# A nanobody against a DUF4180 protein from Chloroflexota

A helical leucine marks this site on the target, a DUF4180 domain-containing protein from Chloroflexota. The CDR2 and CDR3 loops of the starting nanobody converge on it, one bringing aromatic rings and the other a mix of aliphatic and acidic side chains.

Target sequence: MNYTLISTGNRSFLACSPDGPDSRVQSERDALDLVAACGENGTENLLLPAGCLNEDFFRLSTGLAGAILLKFSNYHIRCALVLSSEQAHRGRFAELVLEANRRNRELHFFTRSAEAERWLIDEGG

Starting nanobody: EVQLVESGGGVVQPGGSLRLSCAASGFTVSTHNLYWYRQAAGIERELIASIMFFFFIGYVDSVKGRFTISRDNSENTMYLQMNSLRAEDTGLYYCAALDLDDYSKEPRYWGQGTLVTVSS

The two are predicted to dock like this:
């Protein structure tokens, strides 16, 4: 998985990009590695495309989404996840998407990368 | 075999506190939506507190600020801390659970209930 620090004015975020299926986030340890990468790059903002996530993330009963997202929350990572339209409307996962976006805290889901980037650099409170 | 077993109910004076426990077996609380319901005499049971989708906590207005739902994944148990209890909190308290991938509109697993009586 590749990381790129993107800076705009006084805001920045770490953008992840897929590096093949074997580099996907699939464990709590992988989430902690992303937290560390954010810290090393001096940001708390993370852009995470769905292509960087193991498919088990989208099946809620695996517990993978909970394990990953709780780590981001515990370390105060502001995370924007970019999903395909199909993923955003997939069964029970769609309900998680709606709850997270309604609460609008440190976790937000998008179907368009540009919207996710704007959210990450938004100084509004 | 799936079981939910409530404990911690009892008789308490108004303004008092109780902590209810709900021990789960046969499934893992961390992969389920978790609920507390209560049922007063002559009334349909009502949802009063929930943990949805790992960490989204909700309360009905009548208990908000007084009750706290929580869970301990290592003990496979959820809790309801009830403070500032009132006479209207008297009733049978049920824990319930639903697998996160289950499409049911109602919980599938239910405890037998534990009685809470708030009286002077």
């Amino acid at each position: 998985m590749n990381y790129t620090l993107i800076s705009t004015g006084n805001r920045s975020f770490l953008a992840c990009s897929p590096d093949g299926p074997d580099s996907r986030v699939q464990s709590e340890r992988d989430a902690l590695d992303l937290v560390a990468a954010c810290g090393e790059n001096g940001t708390e903002n993370l852009l995470l495309p769905a292509g960087c996530l193991n498919e088990d993330f989208f099946r809620l009963s695996t517990g993978l989404a909970g394990a990953i997202l709780l780590k981001f929350s515990n370390y105060h990572i502001r995370c924007a996840l970019v999903l395909s339209s199909e993923q955003a409307h997939r069964g029970r996962f769609a309900e998680l998407v709606l709850e997270a976006n309604r609460r609008n805290r440190e976790l937000h889901f998008f179907t368009r990368s540009a919207e996710a980037e704007r959210w990450l650099i938004d100084e509004g409170g | 075999e799936v079981q939910l077993v409530e404990s911690g109910g009892g008789v308490v004076q108004p303004g008092g506190s109780l902590r209810l426990s709900c021990a789960a077996s046969g499934f893992t609380v961390s992969t389920h939506n978790l609920y507390w319901y209560r049922q007063a005499a002559g009334i349909e049971r009502e949802l009063i507190a929930s943990i949805m989708f790992f960490f989204f906590i909700g309360y009905v207005d009548s208990v908000k600020g007084r009750f706290t739902i929580s869970r301990d994944n290592s003990e496979n148990t959820m809790y309801l801390q009830m403070n500032s209890l009132r006479a209207e909190d008297t009733g049978l308290y049920y824990c319930a659970a639903l697998d996160l991938d289950d499409y049911s509109k109602e919980p599938r697993y239910w405890g037998q209930g534990t009685l809470v009586t708030v009286s002077s």

That leucine is target Leu60. Numbering runs sequentially along each chain and follows no antibody scheme. All the structures here are computed predictions, and each outcome is a calculated assessment of the interface, with nothing measured. Each step makes one replacement in the baseline, the best design so far.

## 1. Asp101Gln

Binder Asp101, in CDR3, rests against target Leu60 and Ser61, hydrogen bonding to both backbones and to the serine side chain. With glutamine, predicted binding is weaker, and the baseline stands. The variant has no reliable pose from which to read contacts, but a neutral amide may suit these partners less well than a carboxylate.

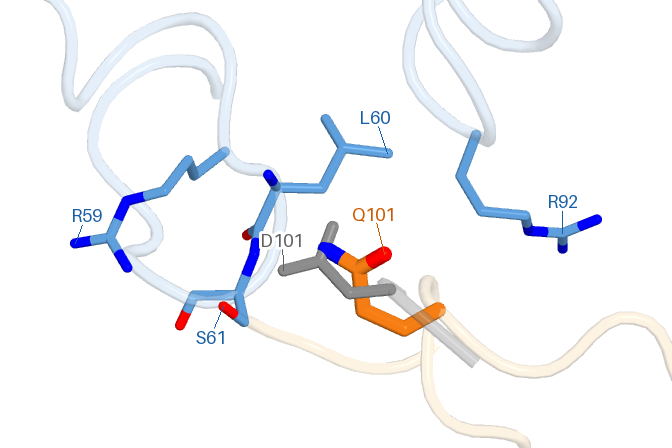
Asp101Gln, with the old side chain in gray, the new one in orange, and target Arg59, Leu60, Ser61 and Arg92 in blue. In every panel, a dashed line is a polar contact in that particular model; the description keeps to bonds found in a majority of the models.

## 2. Phe54Val

In CDR2, the ring of binder Phe54 lies across target Leu60, Ala65 and Gly66. Valine is predicted to be damaging and is not kept. The resulting complex is uncertain, though alanine and glycine leave a shallow helical surface that a broad ring probably covers better than a short, branched side chain.

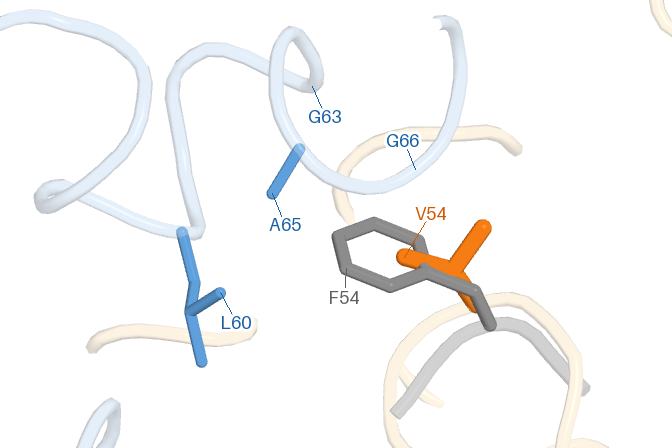
Phe54Val beside target Leu60, Gly63, Ala65 and Gly66.

## 3. Asp102Gln

Binder Asp102 uses its backbone to hydrogen bond with target Arg92. The replacement weakens predicted binding, so aspartate stays. No dependable pose emerges, and the original contact does not explain the loss, since glutamine has the same backbone. The aspartate may help shape CDR3 or attract the arginine from a distance.

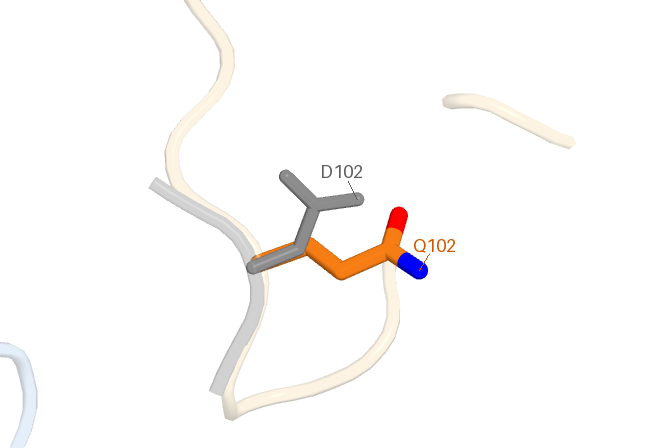
Asp102Gln, with no target residue close enough to be drawn.

## 4. Phe53Ile

Binder Phe53 sits among target Leu60, Arg92, Glu95 and Leu96, bridging separate helical stretches. Predicted binding is much weaker with isoleucine, and the baseline keeps its ring. The variant cannot be placed with confidence. Presumably isoleucine cannot span the leucines and the aliphatic stems of the charged residues as phenylalanine does.

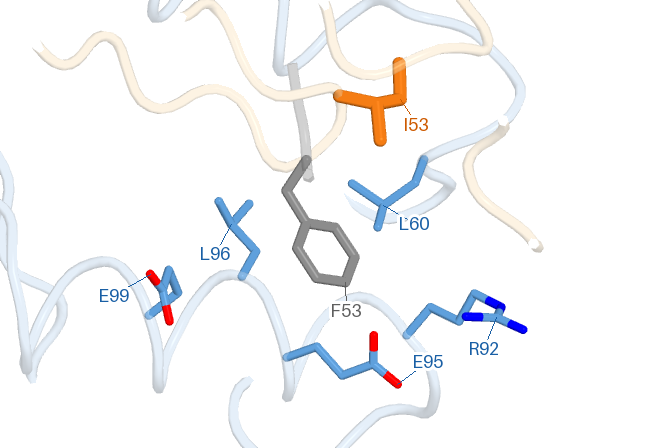
Phe53Ile among target Leu60, Arg92, Glu95, Leu96 and Glu99.

## 5. Phe54Arg

This step puts arginine where binder Phe54 covers target Leu60, Ala65 and Gly66. It is predicted to be severely damaging and is dropped. Its contacts are unresolved, but burying a charge against this nonpolar patch would likely cost hydration with little in return.

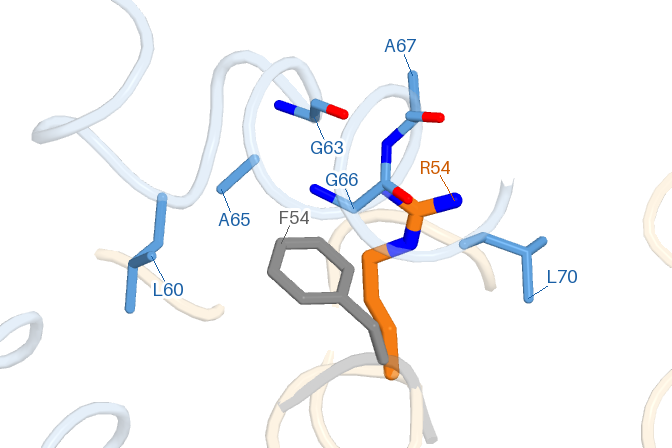
Phe54Arg laid onto the earlier design's pose, near target Leu60, Gly63, Ala65, Gly66, Ala67 and Leu70.

## 6. Asp101Asn

Asparagine has nearly the shape of binder Asp101, which hydrogen bonds to target Leu60 and Ser61, but carries no charge. Predicted binding falls sharply, leaving the baseline unchanged. There is no trustworthy pose to inspect. With both amides faring worse than aspartate, the inference is that this position needs the carboxylate, a stronger hydrogen bond acceptor.

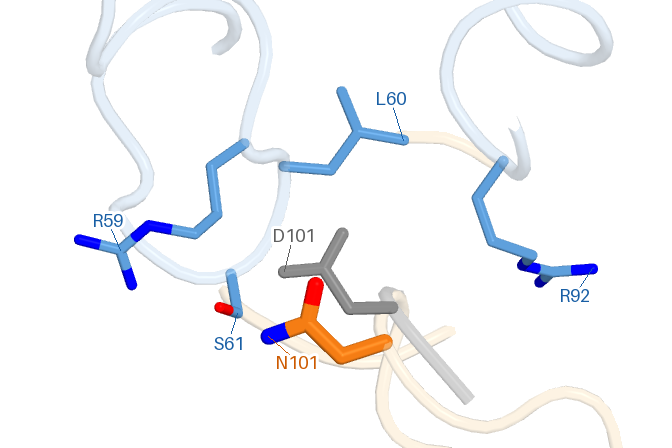
Asp101Asn superposed on the earlier design's pose, with target Arg59, Leu60, Ser61 and Arg92.

## 7. Phe55Ile

Binder Phe55, in CDR2, leans on target Leu69. Isoleucine is predicted to be advantageous and enters the baseline. It touches both Leu69 and Leu70 of the target, suggesting that a branched aliphatic group nests against this leucine pair better than a flat ring.

The neighbors adjust too. Binder Phe54 gains target Leu96, binder Phe56 trades target Leu96 and Arg103 for Asn104, and binder Asp101 loses its hydrogen bond to the backbone of target Ser61.

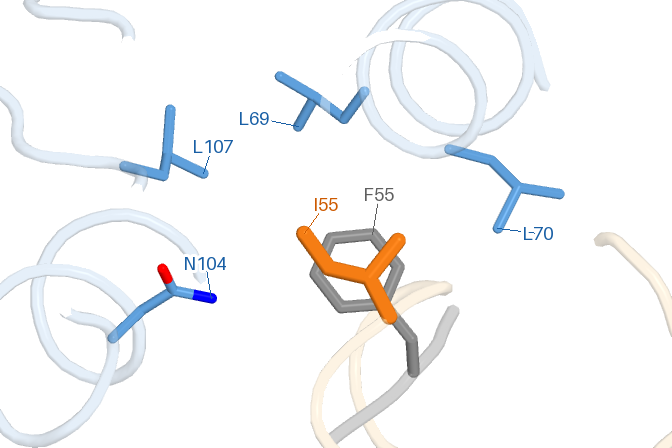
Phe55Ile beside target Leu69, Leu70, Asn104 and Leu107.

## 8. Leu100Tyr

In CDR3, binder Leu100 meets target Leu60 with its side chain and hydrogen bonds to target Arg92 through its backbone. Tyrosine makes predicted binding much weaker and is set aside. The model does not settle on a binding mode, but a rigid phenol may be too bulky for this space.

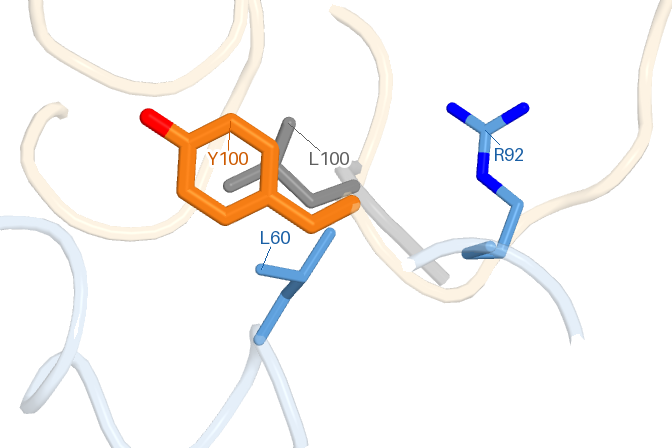
Leu100Tyr with target Leu60 and Arg92.

## 9. Ile55Thr

Binder Ile55 contacts target Leu69 and Leu70, and threonine offers the same branching in a smaller, polar form. The replacement is predicted to be very damaging, so isoleucine remains. Without a credible pose the reason is tentative: threonine brings less hydrocarbon, and leucine side chains offer its hydroxyl no partner.

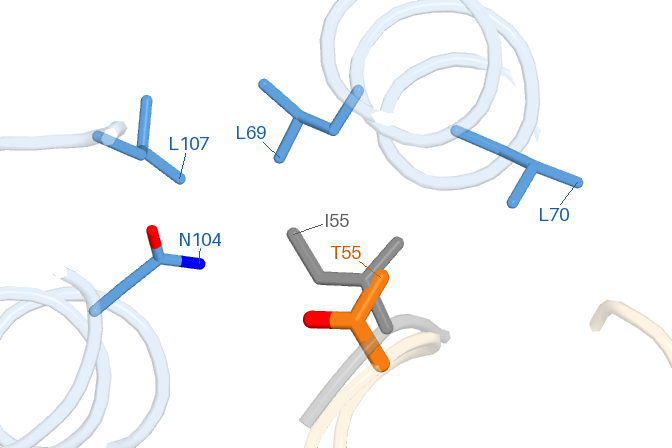
Ile55Thr near target Leu69, Leu70, Asn104 and Leu107.

## 10. Leu100Gln

Here glutamine replaces binder Leu100, whose side chain rests on target Leu60. Predicted binding is far weaker, and the baseline holds. The variant's placement is unreliable. Glutamine is flexible and not much larger than leucine, so its polarity is a likelier cause than crowding.

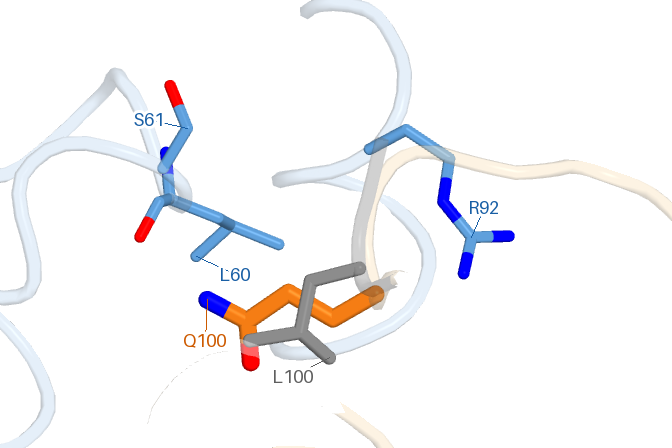
Leu100Gln laid onto the earlier design's pose, beside target Leu60, Ser61 and Arg92.

## 11. Ile55Gly

Glycine removes the side chain that binder Ile55 presents to target Leu69 and Leu70. This is predicted to be highly damaging and is not carried forward. No convincing complex results. The loss of hydrophobic packing is the simplest reading, and extra backbone freedom may also loosen CDR2.

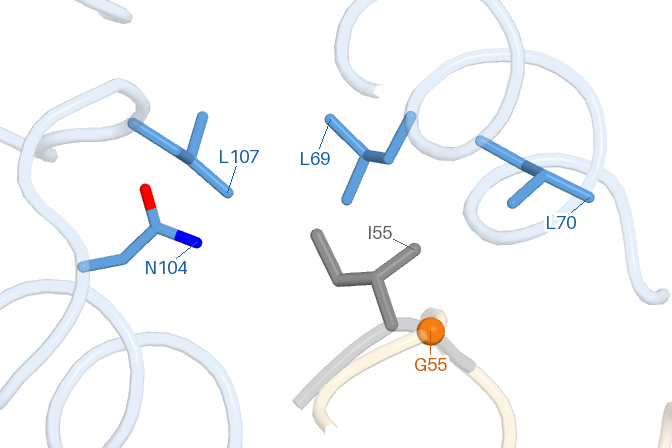
Ile55Gly superposed on the earlier design's pose, with target Leu69, Leu70, Asn104 and Leu107.

## 12. Asn33Gln

Binder Asn33, in CDR1, only grazes target Arg92, and glutamine lengthens it by a methylene. Predicted binding is weaker, so asparagine is retained. The longer amide remains at the fringe of the same arginine, and the contacts do not account for the difference.

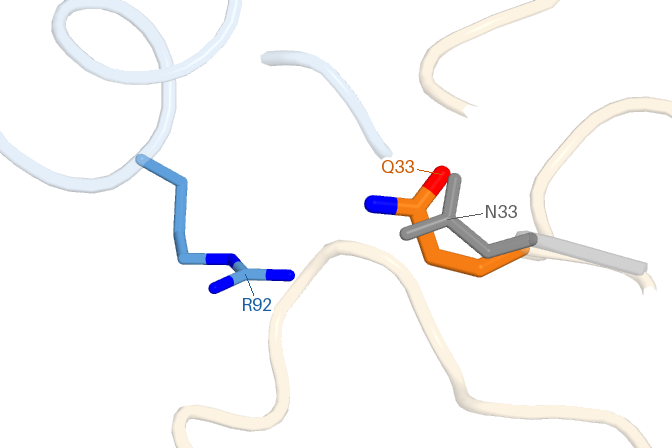
Asn33Gln with target Arg92.

## 13. Asp101Glu

In the current baseline, binder Asp101 hydrogen bonds to target Ser61. With glutamate, predicted binding is stronger, and this variant becomes the baseline. Glu101 lies against target Ser61 and hydrogen bonds to its backbone, while binder Phe56 loses touch with target Asn104.

The extra length probably lets the carboxylate reach the backbone more comfortably. Length alone seems insufficient, because glutamine has the same reach and fared worse than aspartate, albeit in an earlier baseline.

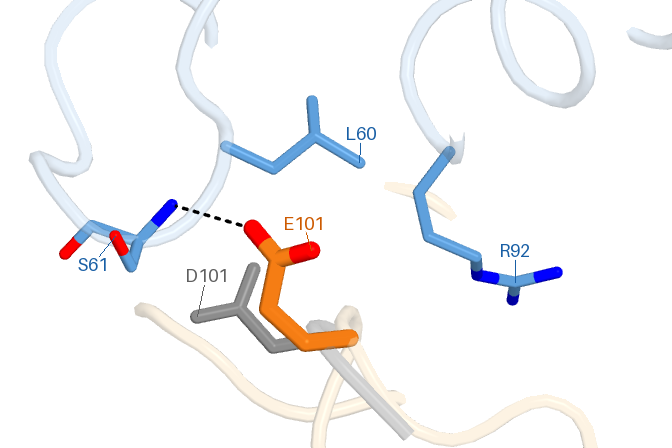
Asp101Glu beside target Leu60, Ser61 and Arg92.

## 14. Gly58Ser

Binder Gly58, in CDR2, has only glancing contact with target Arg103. Serine is predicted to be advantageous and is carried forward. It forms a hydrogen bond to that arginine, which the backbone of binder Ile57 already engages. A small polar group here plausibly helps hold the long arginine side chain without crowding it.

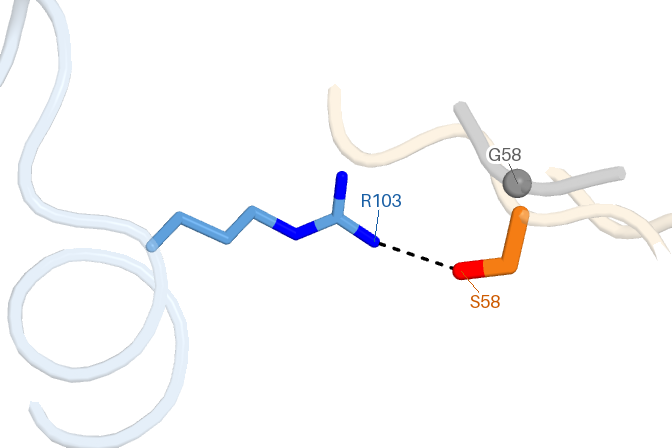
Gly58Ser with target Arg103.

## 15. Phe54Leu

Binder Phe54 now touches target Leu60, Ala65, Gly66 and Leu96, and leucine offers a nonaromatic hydrophobe in its place. Predicted binding is much weaker, so phenylalanine stays. Of those partners, leucine retains only Gly66. Together with valine and arginine, this suggests that the patch needs the reach and flat face of a nonpolar ring.

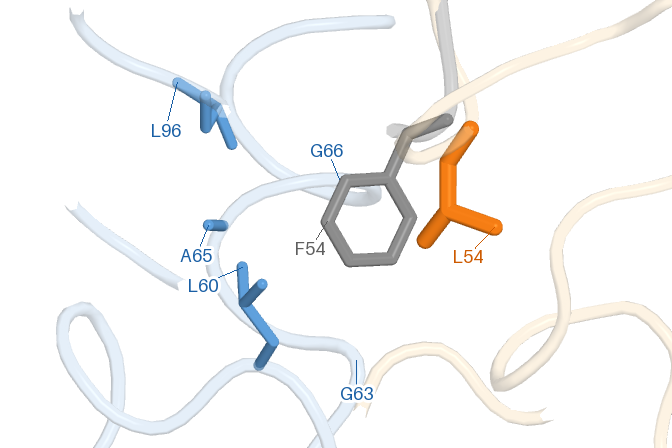
Phe54Leu among target Leu60, Gly63, Ala65, Gly66 and Leu96.

## 16. Phe56Trp

In this baseline, binder Phe56 lies along a target helix at Glu99, Ala100 and Arg103. Tryptophan is predicted to be severely damaging and is discarded. The indole keeps those contacts and adds target Leu96 and Leu107, but the backbone of binder Ile57 loses its hydrogen bond to target Arg103. The larger ring may displace the arginine or the loop, at a cost the extra packing does not repay.

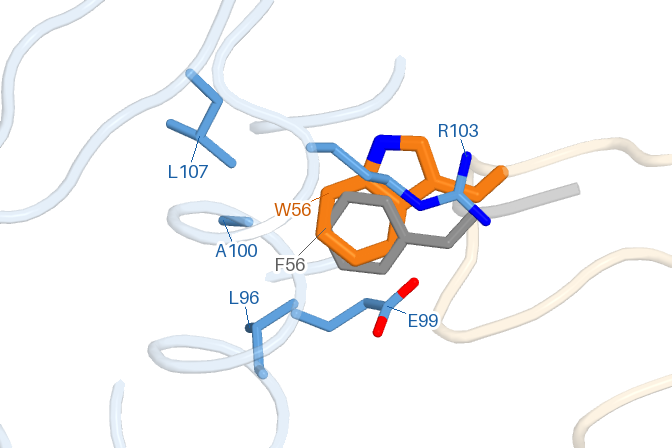
Phe56Trp with target Leu96, Glu99, Ala100, Arg103 and Leu107.

## 17. Leu100Met

Methionine replaces binder Leu100, which contacts target Leu60 and makes a backbone hydrogen bond to target Arg92. Predicted binding is stronger, giving a new baseline. Met100 preserves both interactions, and binder Phe54 picks up target Gly63. The local contacts say little about why, but an unbranched, flexible hydrophobe may let the loops settle more closely around target Leu60.

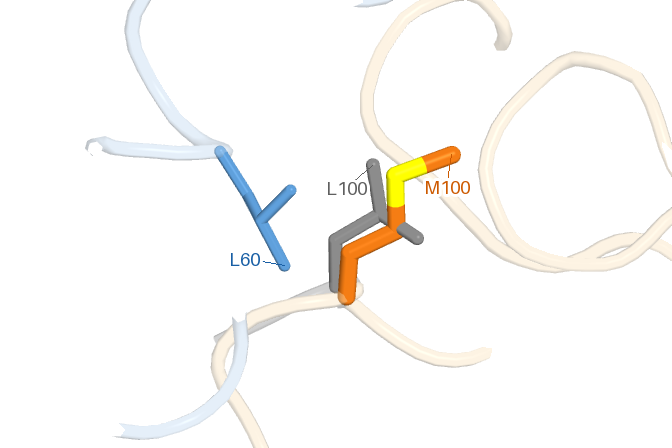
Leu100Met beside target Leu60.

## 18. Met100Phe

Phenylalanine puts a ring where binder Met100 meets target Leu60 and bonds through its backbone to target Arg92. The replacement is predicted to be very damaging, and methionine is kept. Both interactions survive, so the contacts leave the loss unexplained. Since tyrosine also fared poorly here, a rigid aromatic group is probably an awkward fit with or without a hydroxyl.

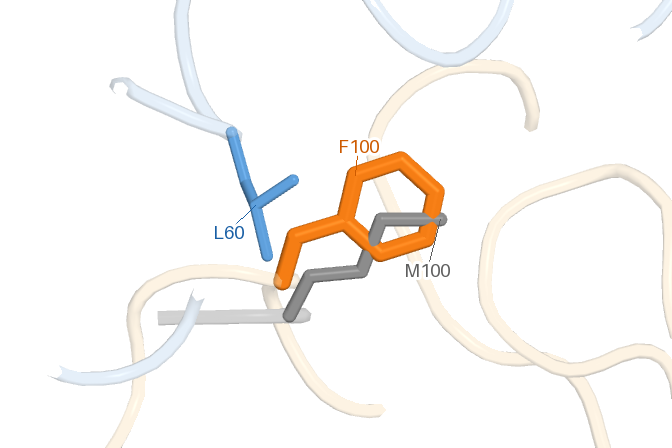
Met100Phe beside target Leu60.

## The best design and what the target wants

The best design of the series comes from step 17 and carries Phe55Ile/Gly58Ser/Leu100Met/Asp101Glu. Its predicted binding is much stronger than that of the starting nanobody, and its interface is modelled with confidence.

Final nanobody: EVQLVESGGGVVQPGGSLRLSCAASGFTVSTHNLYWYRQAAGIERELIASIMFFIFISYVDSVKGRFTISRDNSENTMYLQMNSLRAEDTGLYYCAALDMEDYSKEPRYWGQGTLVTVSS

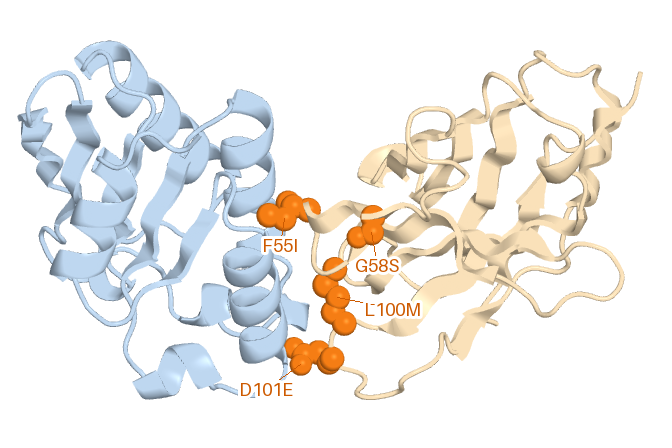
The whole final complex, with the target in pale blue, the binder in pale orange and the side chains that differ from the start as orange spheres.

The predictions favor a hydrophobic CDR2 with a particular shape at each position. Binder positions 53 and 54 do best as phenylalanines, both reaching target Leu60 and Leu96, with Phe54 also covering target Gly63, Ala65 and Gly66. Binder position 55 prefers isoleucine against target Leu69 and Leu70. Around target Arg103, the favored binder arrangement is phenylalanine at 56, a backbone hydrogen bond from 57 and a small polar serine at 58.

In CDR3, the predictions favor a flexible, nonpolar methionine at 100 against target Leu60 and a carboxylate at 101, preferably glutamate, facing the backbone of target Leu60 and Ser61. Target Arg92 is held by the backbones of binder Met100 and Asp102 and by packing from binder Tyr103, which is never varied here.

On the binder side, the predictions argue against giving up the rings at 53 or 54, putting a charge at 54, using a tiny or polar residue at 55, or enlarging 56 to tryptophan. They also disfavor aromatic or polar side chains at 100, neutral amides at 101, and glutamine at 33 or 102.